The starting design is a 122-residue nanobody modelled against an archaeal biotin carboxylation domain-containing protein. All structures and binding changes here are computed, not measured in a lab.

Target: MTITQEEVKIRGHAIEVRINAENPWTLEPSPGRVWECIWPGGQGVRIDSHIHTGYDVPASFDSLLAKIIIWAPTRNGAIKKMIATLDEVILTGLDTLIPLHKKILNEEDFRNKEITIKYLEEHPKLITRGV

Starting binder: QVQLVESGGGVVQAGGSLRLSCAASGSDFTVIRMAWYRQAPGNVRRLVAAIVVYSGVLNYEDSVRGRFTISRDNAENTVSLQMNSLKPEDTAIYYCNVRAILISTAAEIYSWGQGTQVTVSS

Computed backbone of the complex, before any changes:
């Protein structure tokens, strides 16, 4: 069976979070040295990152450490998988936005927002790669 | 997209008050930070006041502390800046800034208003 680009759009939902080196509650930059960096894996989990154990994160306005992209057949499944993935990240030595992302993903407004299959068909970039 | 609508600027005498307002419109995002910046002629844009939505943390530039109050209306995604005891050095273009997360994809958005002029005369 051949899966077209439109059929791929119908079958999935993707969520992308940016893991910045910032305090999650003040949103102030958190430069420093990465002591531990262990990324989880799994089906539908993609992590784009340049950092590793021992990396020195400079002070900057946008100190992006990683993008985590989760794909799942349903939006609720993608949200649950993202939360589980964020729980499995081991990233120490500085503050990150991971706790903020987990809080947002657990909010009722975020979790209960329904996205129709028609929306995914109209925005194919969400299935293949986020912003 | 996040659209920002600023209002409340104008001309006021020293010692007077103004209230700036900025409404973030759209239903596809959650706001994580709202802020006011200002830019005086010949200077860089600088933070005046900010509110971090999820913690309630407030930040103020030292020169406005005690005179300006930032506040937020959760129901309408509106941030206001109450400016009291205005001084001529407060004269600047004031910009609303919003940092948000898209509900559909969790992607980050940074958005700026077009700015509103505040002029404080002696």
């Amino acid at each position: 069976m051949t899966i077209t680009q439109e059929e791929v759009k119908i079958r999935g939902h993707a969520i992308e979070v940016r893991i910045n080196a910032e305090n999650p509650w003040t949103l102030e930059p958190s430069p420093g040295r990465v002591w531990e960096c262990i990324w989880p894996g799994g089906q539908g989990v993609r992590i784009d990152s340049h950092i590793h154990t021992g990396y020195d994160v400079p002070a900057s306005f946008d100190s992006l450490l990683a993008k985590i992209i989760i794909w799942a057949p349903t939006r609720n499944g993608a949200i649950k998988k993202m939360i589980a993935t964020l729980d499995e990240v081991i990233l120490t030595g500085l503050d990150t936005l991971i706790p903020l992302h987990k809080k947002i993903l657990n909010e009722e407004d975020f979790r209960n927002k329904e996205i129709t299959i028609k929306y995914l068909e109209e925005h194919p970039k969400l299935i293949t790669r986020g912003v | 997209q996040v659209q920002l609508v600023e209002s409340g600027g104008g001309v006021v005498q020293a010692g007077g008050s103004l209230r700036l307002s900025c409404a973030a419109s759209g239903s596809d995002f959650t706001v994580i930070r709202m802020a006011w910046y200002r830019q005086a002629p010949g200077n860089v844009r600088r933070l005046v006041a900010a509110i971090v939505v999820y913690s309630g943390v407030l930040n103020y530039e030292d020169s406005v502390r005690g005179r300006f109050t930032i506040s937020r209306d959760n129901a309408e995604n509106t941030v206001s800046l109450q400016m009291n005891s205005l001084k001529p050095e407060d004269t600047a273009i004031y910009y609303c800034n919003v940092r948000a997360i898209l509900i559909s994809t969790a992607a980050e958005i940074y958005s700026w208003g077009q700015g509103t002029q505040v002029t404080v005369s002696s």

Residues are numbered sequentially along each chain, not by an antibody scheme. All three binding loops reach the target. In CDR1, D28 forms a salt bridge with target K113, and R33 leans on target L27. CDR2 covers the target's W25–L27 loop and lays Y54 against the helix carrying L100, K103 and I104. In CDR3, R99 and E108 pair with target E22 and R18, while the backbones of I103 and T105 hydrogen-bond to target R75 and E16.

Each trial makes swaps in the incumbent, the best binder so far. Swapped residues are always the binder's, and the residues they touch are the target's.

## Trial 1: V52A+I103V+A107Q

V52 rests on T26 and L27, I103 lies against F110 and K113, and A107 grazes E16. What happens to affinity when V52A+I103V+A107Q is introduced?

Prediction: Affinity rises, and this becomes the incumbent.

A52 and V103 keep their predecessors' contacts, and V103 adds I115. Q107 packs against E16 and hydrogen-bonds to it, which alanine's side chain cannot do. Any of the three swaps could be responsible.

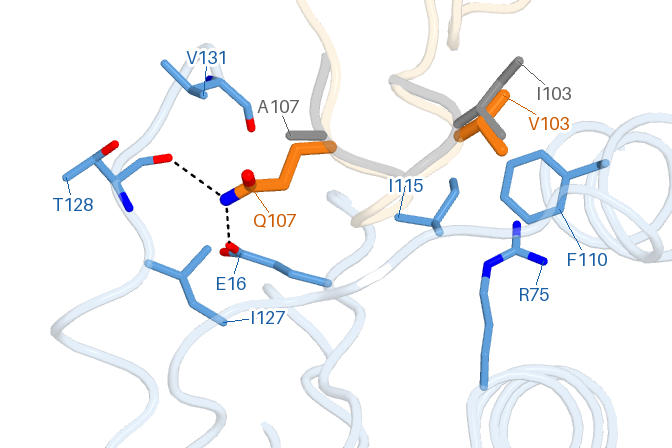
I103V and A107Q near target E16, R75, F110 and I115, with old side chains gray, new ones orange and target residues blue. In every panel, a dashed line is a polar contact in that particular model; the description keeps to bonds found in a majority of the models.

## Trial 2: R99H+L102Y+I109K

In CDR3, R99 pairs with E22, L102 brushes F110, and I109 has no lasting partner. Say we build R99H+L102Y+I109K: gain, loss or no real change in binding?

Prediction: A large loss.

The binder can no longer be placed reliably. Histidine is shorter than arginine and mostly neutral, so a broken salt bridge is one suspect.

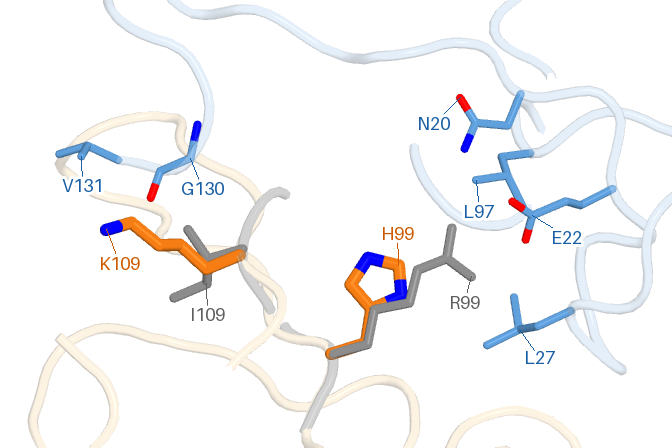
R99H and I109K overlaid on the incumbent's pose, with target N20, E22, L27 and L97.

## Trial 3: I101T

I101 in CDR3 lightly touches H101, I104 and F110. How should I101T rank against the incumbent?

Prediction: Below it.

T101 retains only a faint contact with I104. Binder I32 moves from L100 to I104, and binder N59 loses a hydrogen bond to E28. A smaller, polar side chain probably suits this largely hydrophobic patch less well.

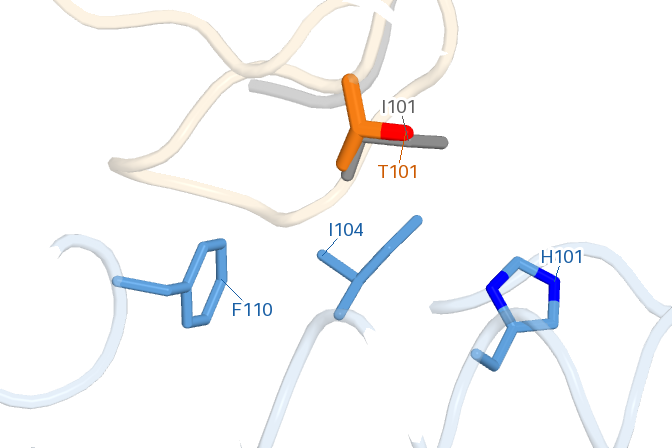
I101T beside target H101, I104 and F110.

## Trial 4: A52L

A52 in CDR2 sits against the loop residues T26 and L27. What does A52L do to affinity?

Prediction: Affinity falls sharply.

No convincing binding arrangement emerges. Valine and alanine both fit here, so leucine's longer reach likely crowds the target loop.

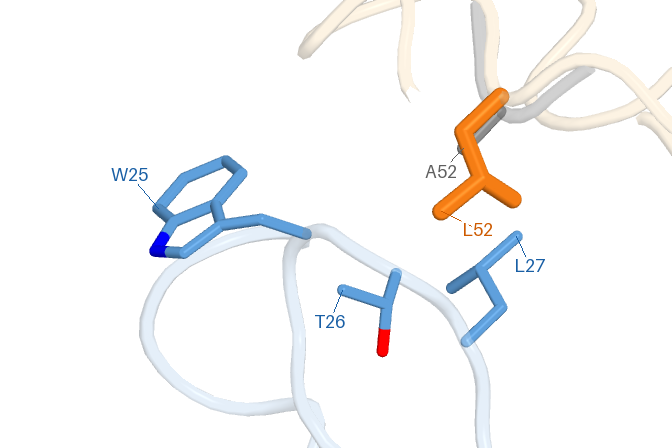
A52L overlaid on the incumbent's pose, with target W25, T26 and L27.

## Trial 5: L102M

L102 in CDR3 only skims F110. Say we make L102M: gain, loss or no real change?

Prediction: Loss.

M102 skims F110 too, so the contacts don't explain the drop. Branched leucine may support the loop's shape better than flexible methionine.

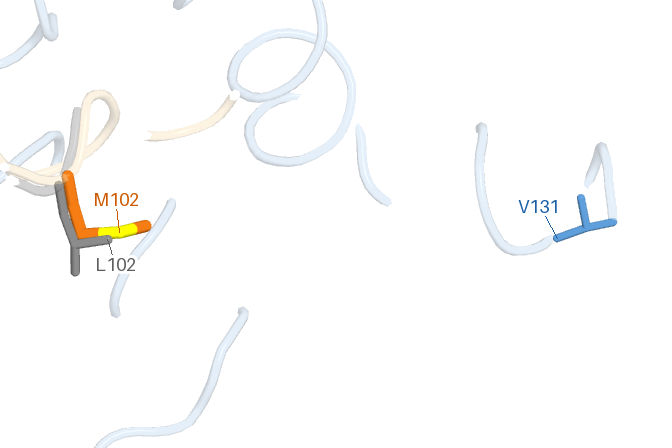
L102M near target V131.

## Trial 6: S55T+A106L

S55 in CDR2 touches W25 and hydrogen-bonds to its backbone. A106 in CDR3 lies just within reach of I15, E16, V17, L105 and F110. Where does S55T+A106L rank?

Prediction: Far below the incumbent.

The variant has no dependable pose. Both swaps enlarge small residues close to the target, so crowding at either site is plausible.

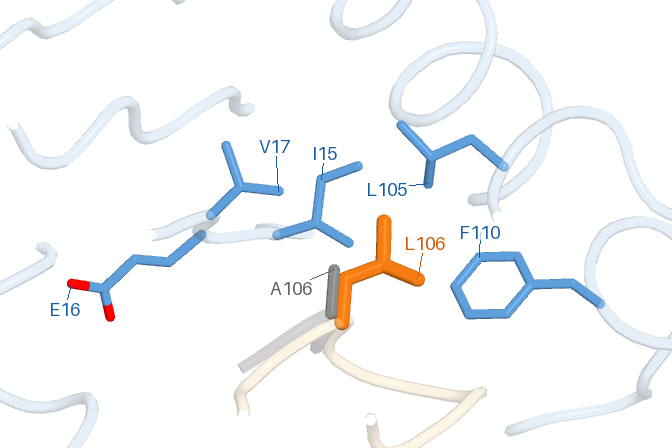
A106L overlaid on the incumbent's pose, among target I15, E16, V17, L105 and F110.

## Trial 7: Q107R

Q107 in CDR3 lies against E16 and hydrogen-bonds to it. What happens to affinity with Q107R?

Prediction: Affinity holds about steady, and the incumbent stays.

R107 hardly meets E16, despite their opposite charges, and binder S104 loses contact with I115. Glutamine's hydrogen bond therefore looks dispensable.

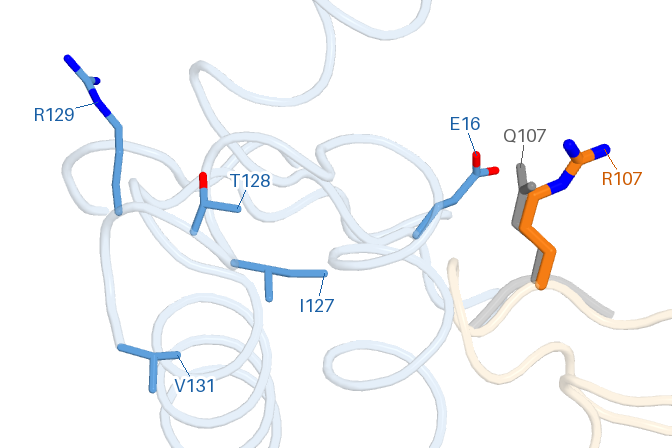
Q107R near target E16, I127, T128 and R129.

## Trial 8: T30W+I32L

In CDR1, T30 grazes E107 and F110, while I32 rests on L100. Say we introduce T30W+I32L: gain, loss or no real change?

Prediction: Loss.

W30 spreads over E107, D109 and F110, but L32 leaves L100 and only brushes L27 and I104. The binder shifts, and its S104 parts from I115. Accommodating the new shapes may cost more than the tryptophan's contacts return.

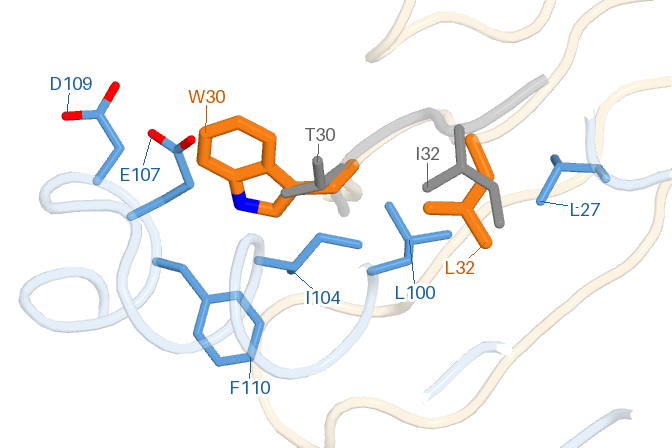
T30W and I32L with target L27, L100, I104, E107, D109 and F110.

## Trial 9: R33E+Q107V+E108Q

R33 leans on L27, and Q107 bonds to E16. E108, paired with R18 at the start, now only skims N20, L97 and H101. How should R33E+Q107V+E108Q rank?

Prediction: About level with the incumbent, which stays.

E33 still meets L27, V107 has a backbone-to-backbone hydrogen bond with E16, and Q108 touches R18 and hydrogen-bonds to N20. Binder N59 loses its bond to E28. These positions seem tolerant, although gains and losses could be cancelling.

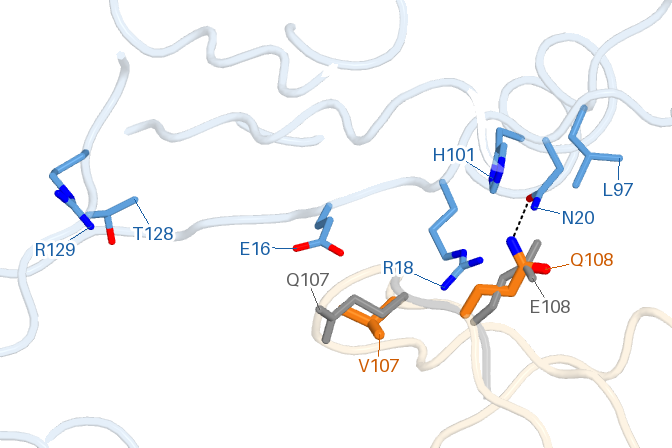
E108Q and Q107V near target E16, R18, N20, L97 and H101.

## Trial 10: R99N

R99 reaches from CDR3 to form its salt bridge with E22, on a target loop. What happens to affinity with R99N?

Prediction: Affinity falls.

N99 finds no stable partner, and the pose moves. Binder R33 and Y37 pick up D62 and I32 trades L100 for I104, while Y54 loses its packing against E107 and N59 its bond to E28. Arginine's length and charge probably help hold the binder in position.

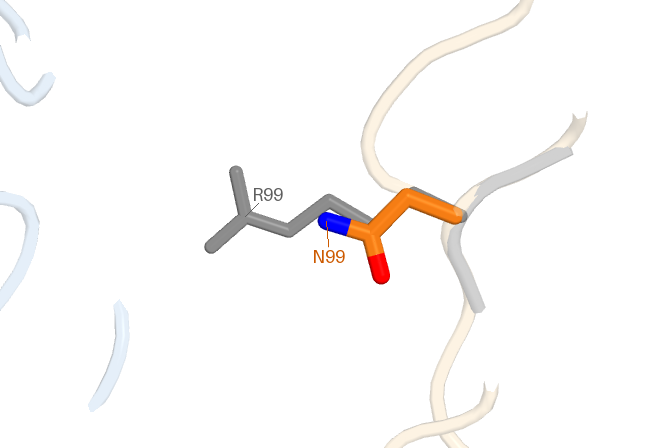
R99N, with the old binder laid onto the new pose.

## Trial 11: V31P

V31 in CDR1 makes no consistent contact with the target. Say we make V31P: gain, loss or no real change?

Prediction: Gain, giving a new incumbent.

P31 has no regular partner either, and binder S104 loses I115, so contacts don't account for the improvement. Proline restricts the backbone and may hold CDR1 in a useful shape.

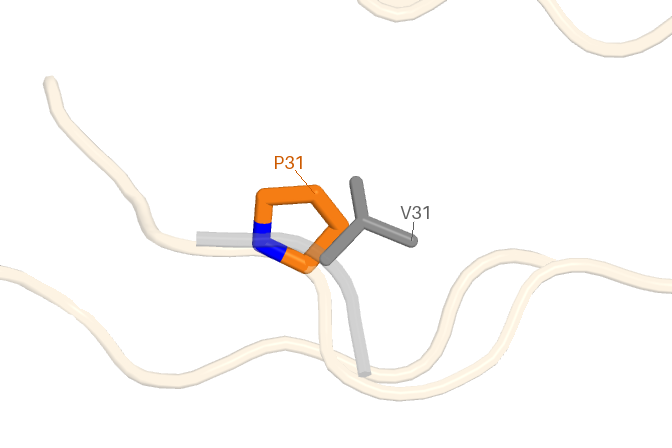
A close-up of V31P in the binder.

## Trial 12: Y54T+R99A

Y54 nestles among W25, L100, K103, I104 and E107, hydrogen-bonding to the last. R99 pairs with E22. Where does Y54T+R99A rank?

Prediction: Far below the incumbent.

The complex has no trustworthy arrangement. Threonine cannot cover the area of an aromatic ring, and alanine cannot form a salt bridge. Both likely hurt, though their shares are unknown.

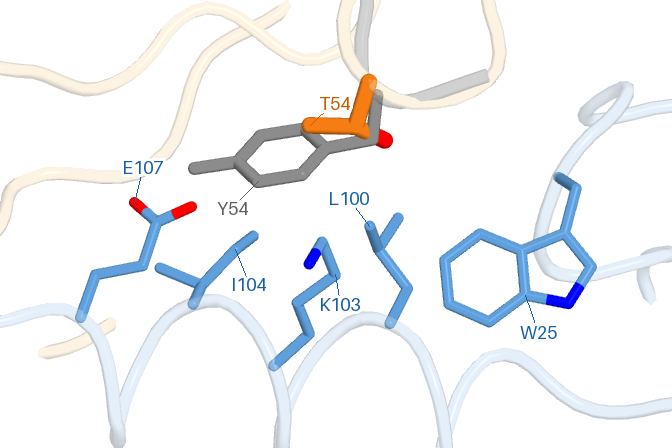
Y54T overlaid on the incumbent's pose, with target W25, L100, K103, I104 and E107.

## Trial 13: V57Y+Y110D

V57 in CDR2 touches T26, while Y110 in CDR3 has no lasting target contact. What does V57Y+Y110D do to affinity?

Prediction: Affinity rises, and both swaps join the incumbent.

Y57 keeps T26 and extends to E28, packing against it and forming a hydrogen bond. D110 remains unpartnered. Binder A52 firms up against L27, and binder E108 gains a hydrogen bond to N20. Tyrosine's reach and hydroxyl offer a plausible explanation, but neither swap is tested alone.

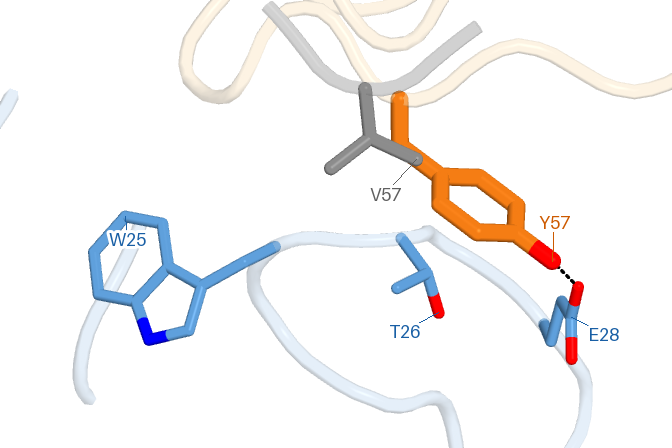
V57Y beside target W25, T26 and E28.

## Trial 14: S55F

S55 sits against W25, hydrogen-bonded to its backbone. Say we build S55F: gain, loss or no real change?

Prediction: Loss.

F55 lies against P24 and W25 without the hydrogen bond. Binder S104 and T105 gain Y119, while I101 loses its packing against F110. The added surface apparently cannot make up for serine's hydroxyl.

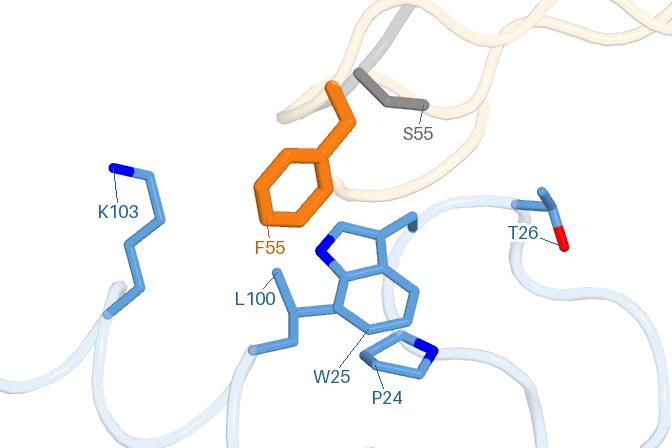
S55F near target P24, W25, T26, L100 and K103.

## Trial 15: Y54D+S55I+L102I

Y54 spans W25, the L100–I104 helix face and E107. S55 bonds to W25, and L102 brushes F110. How should Y54D+S55I+L102I rank?

Prediction: Far below the incumbent.

The binder's placement becomes uncertain. Aspartate removes the ring and would put a negative charge near E107, while isoleucine at 55 has no hydroxyl. Either could undermine CDR2, and L102I may contribute too.

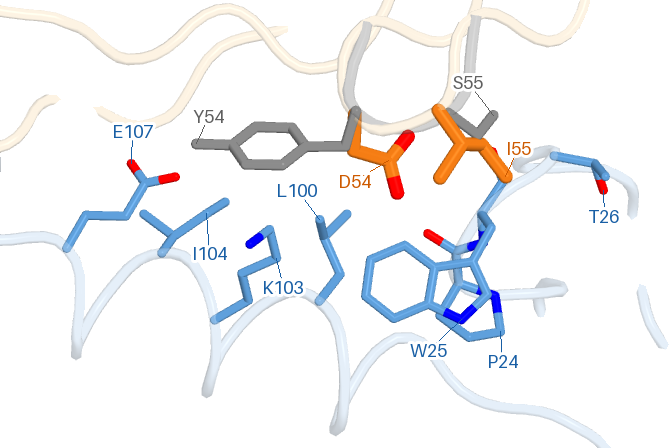
Y54D and S55I overlaid on the incumbent's pose, with target W25, L100, K103, I104 and E107.

## Trial 16: A52S+E108R

A52 rests on T26 and L27, and E108 hydrogen-bonds to N20 on a target strand. What happens to affinity with A52S+E108R?

Prediction: Affinity falls steeply.

There is no reliable pose to read contacts from. Arginine might be repelled by target R18, or serine's hydroxyl might sit poorly against L27.

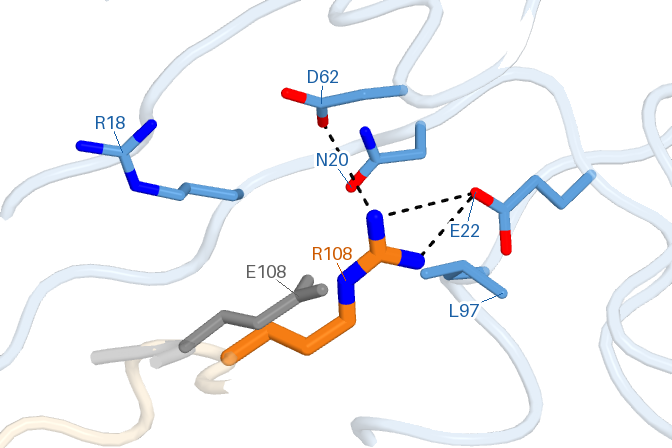
E108R near target R18, N20, E22, D62 and L97.

## Trial 17: S55N

S55 links CDR2 to the backbone of W25 through a hydrogen bond. Say we make S55N: gain, loss or no real change?

Prediction: Loss.

N55 touches W25 but lacks the bond. Binder A52 loses L27, and I101 moves from F110 to I104. Polarity alone seems insufficient, since the bond probably depends on serine's short reach.

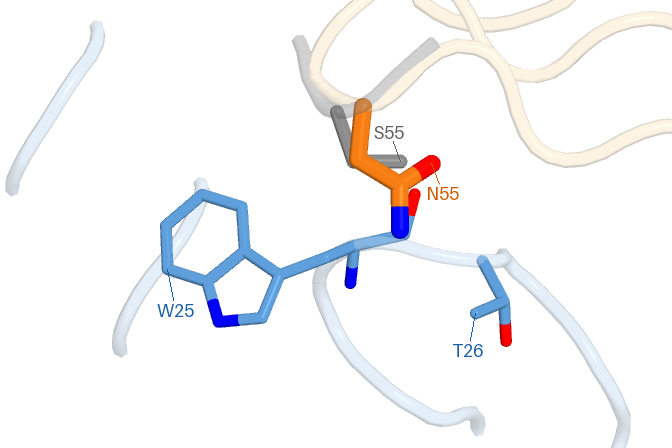
S55N beside target W25 and T26.

## Trial 18: T30R

T30 in CDR1 makes glancing contact with E107 and F110. Where does T30R rank?

Prediction: Far below the incumbent.

R30 forms a salt bridge with E107, hydrogen-bonds to the backbone of D109 and lies against F110. These attractive contacts don't explain the result. Threonine may matter for the shape of CDR1.

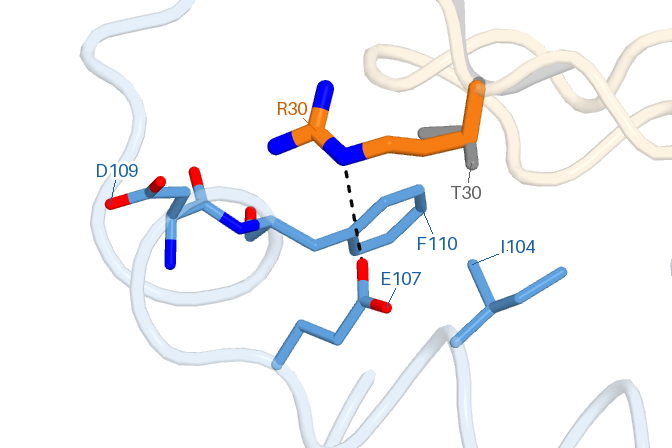
T30R with target I104, E107, D109 and F110.

## What this target wants

The best design carries V31P+V52A+V57Y+I103V+A107Q+Y110D, from trials 1, 11 and 13. It is predicted to bind far better than the start, with a confidently modelled interface.

Final binder: QVQLVESGGGVVQAGGSLRLSCAASGSDFTPIRMAWYRQAPGNVRRLVAAIAVYSGYLNYEDSVRGRFTISRDNAENTVSLQMNSLKPEDTAIYYCNVRAILVSTAQEIDSWGQGTQVTVSS

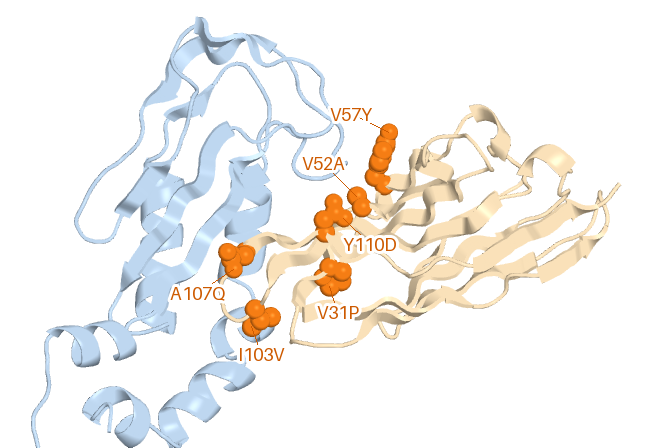
The whole final complex, with the target pale blue, the binder pale orange and side chains that differ from the start as orange spheres.

The predictions favor a CDR2 closely fitted to the target's W25–E28 loop and the nearby helix. That means a small nonpolar residue at binder position 52, a tyrosine at 54 spanning loop and helix, and a serine at 55 bonded to the W25 backbone. A tyrosine at 57 reaching target E28 also looks useful, though it arrives together with Y110D.

In CDR3, they favor arginine at 99 for target E22, hydrophobic I101 and V103 against target F110, and leucine over methionine at 102. Backbone hydrogen bonds tie this loop to target R75 and E16, while the side chain at 107 appears flexible in identity. Glutamate or glutamine at 108 can reach target N20. In CDR1, proline is preferred to valine at 31, and I32 rests on target L100. D28 keeps its salt bridge with target K113, though no swap tests it.

The predictions argue against leucine at 52, large residues at 30, threonine at 101, and replacing S55 or R99. Removing the ring at 54, enlarging 106 and putting a positive charge at 108 also look risky, but are seen only alongside other swaps. Extra contacts alone are a poor guide here: T30R adds them and is predicted to bind far worse, while V31P adds none and is predicted to bind better.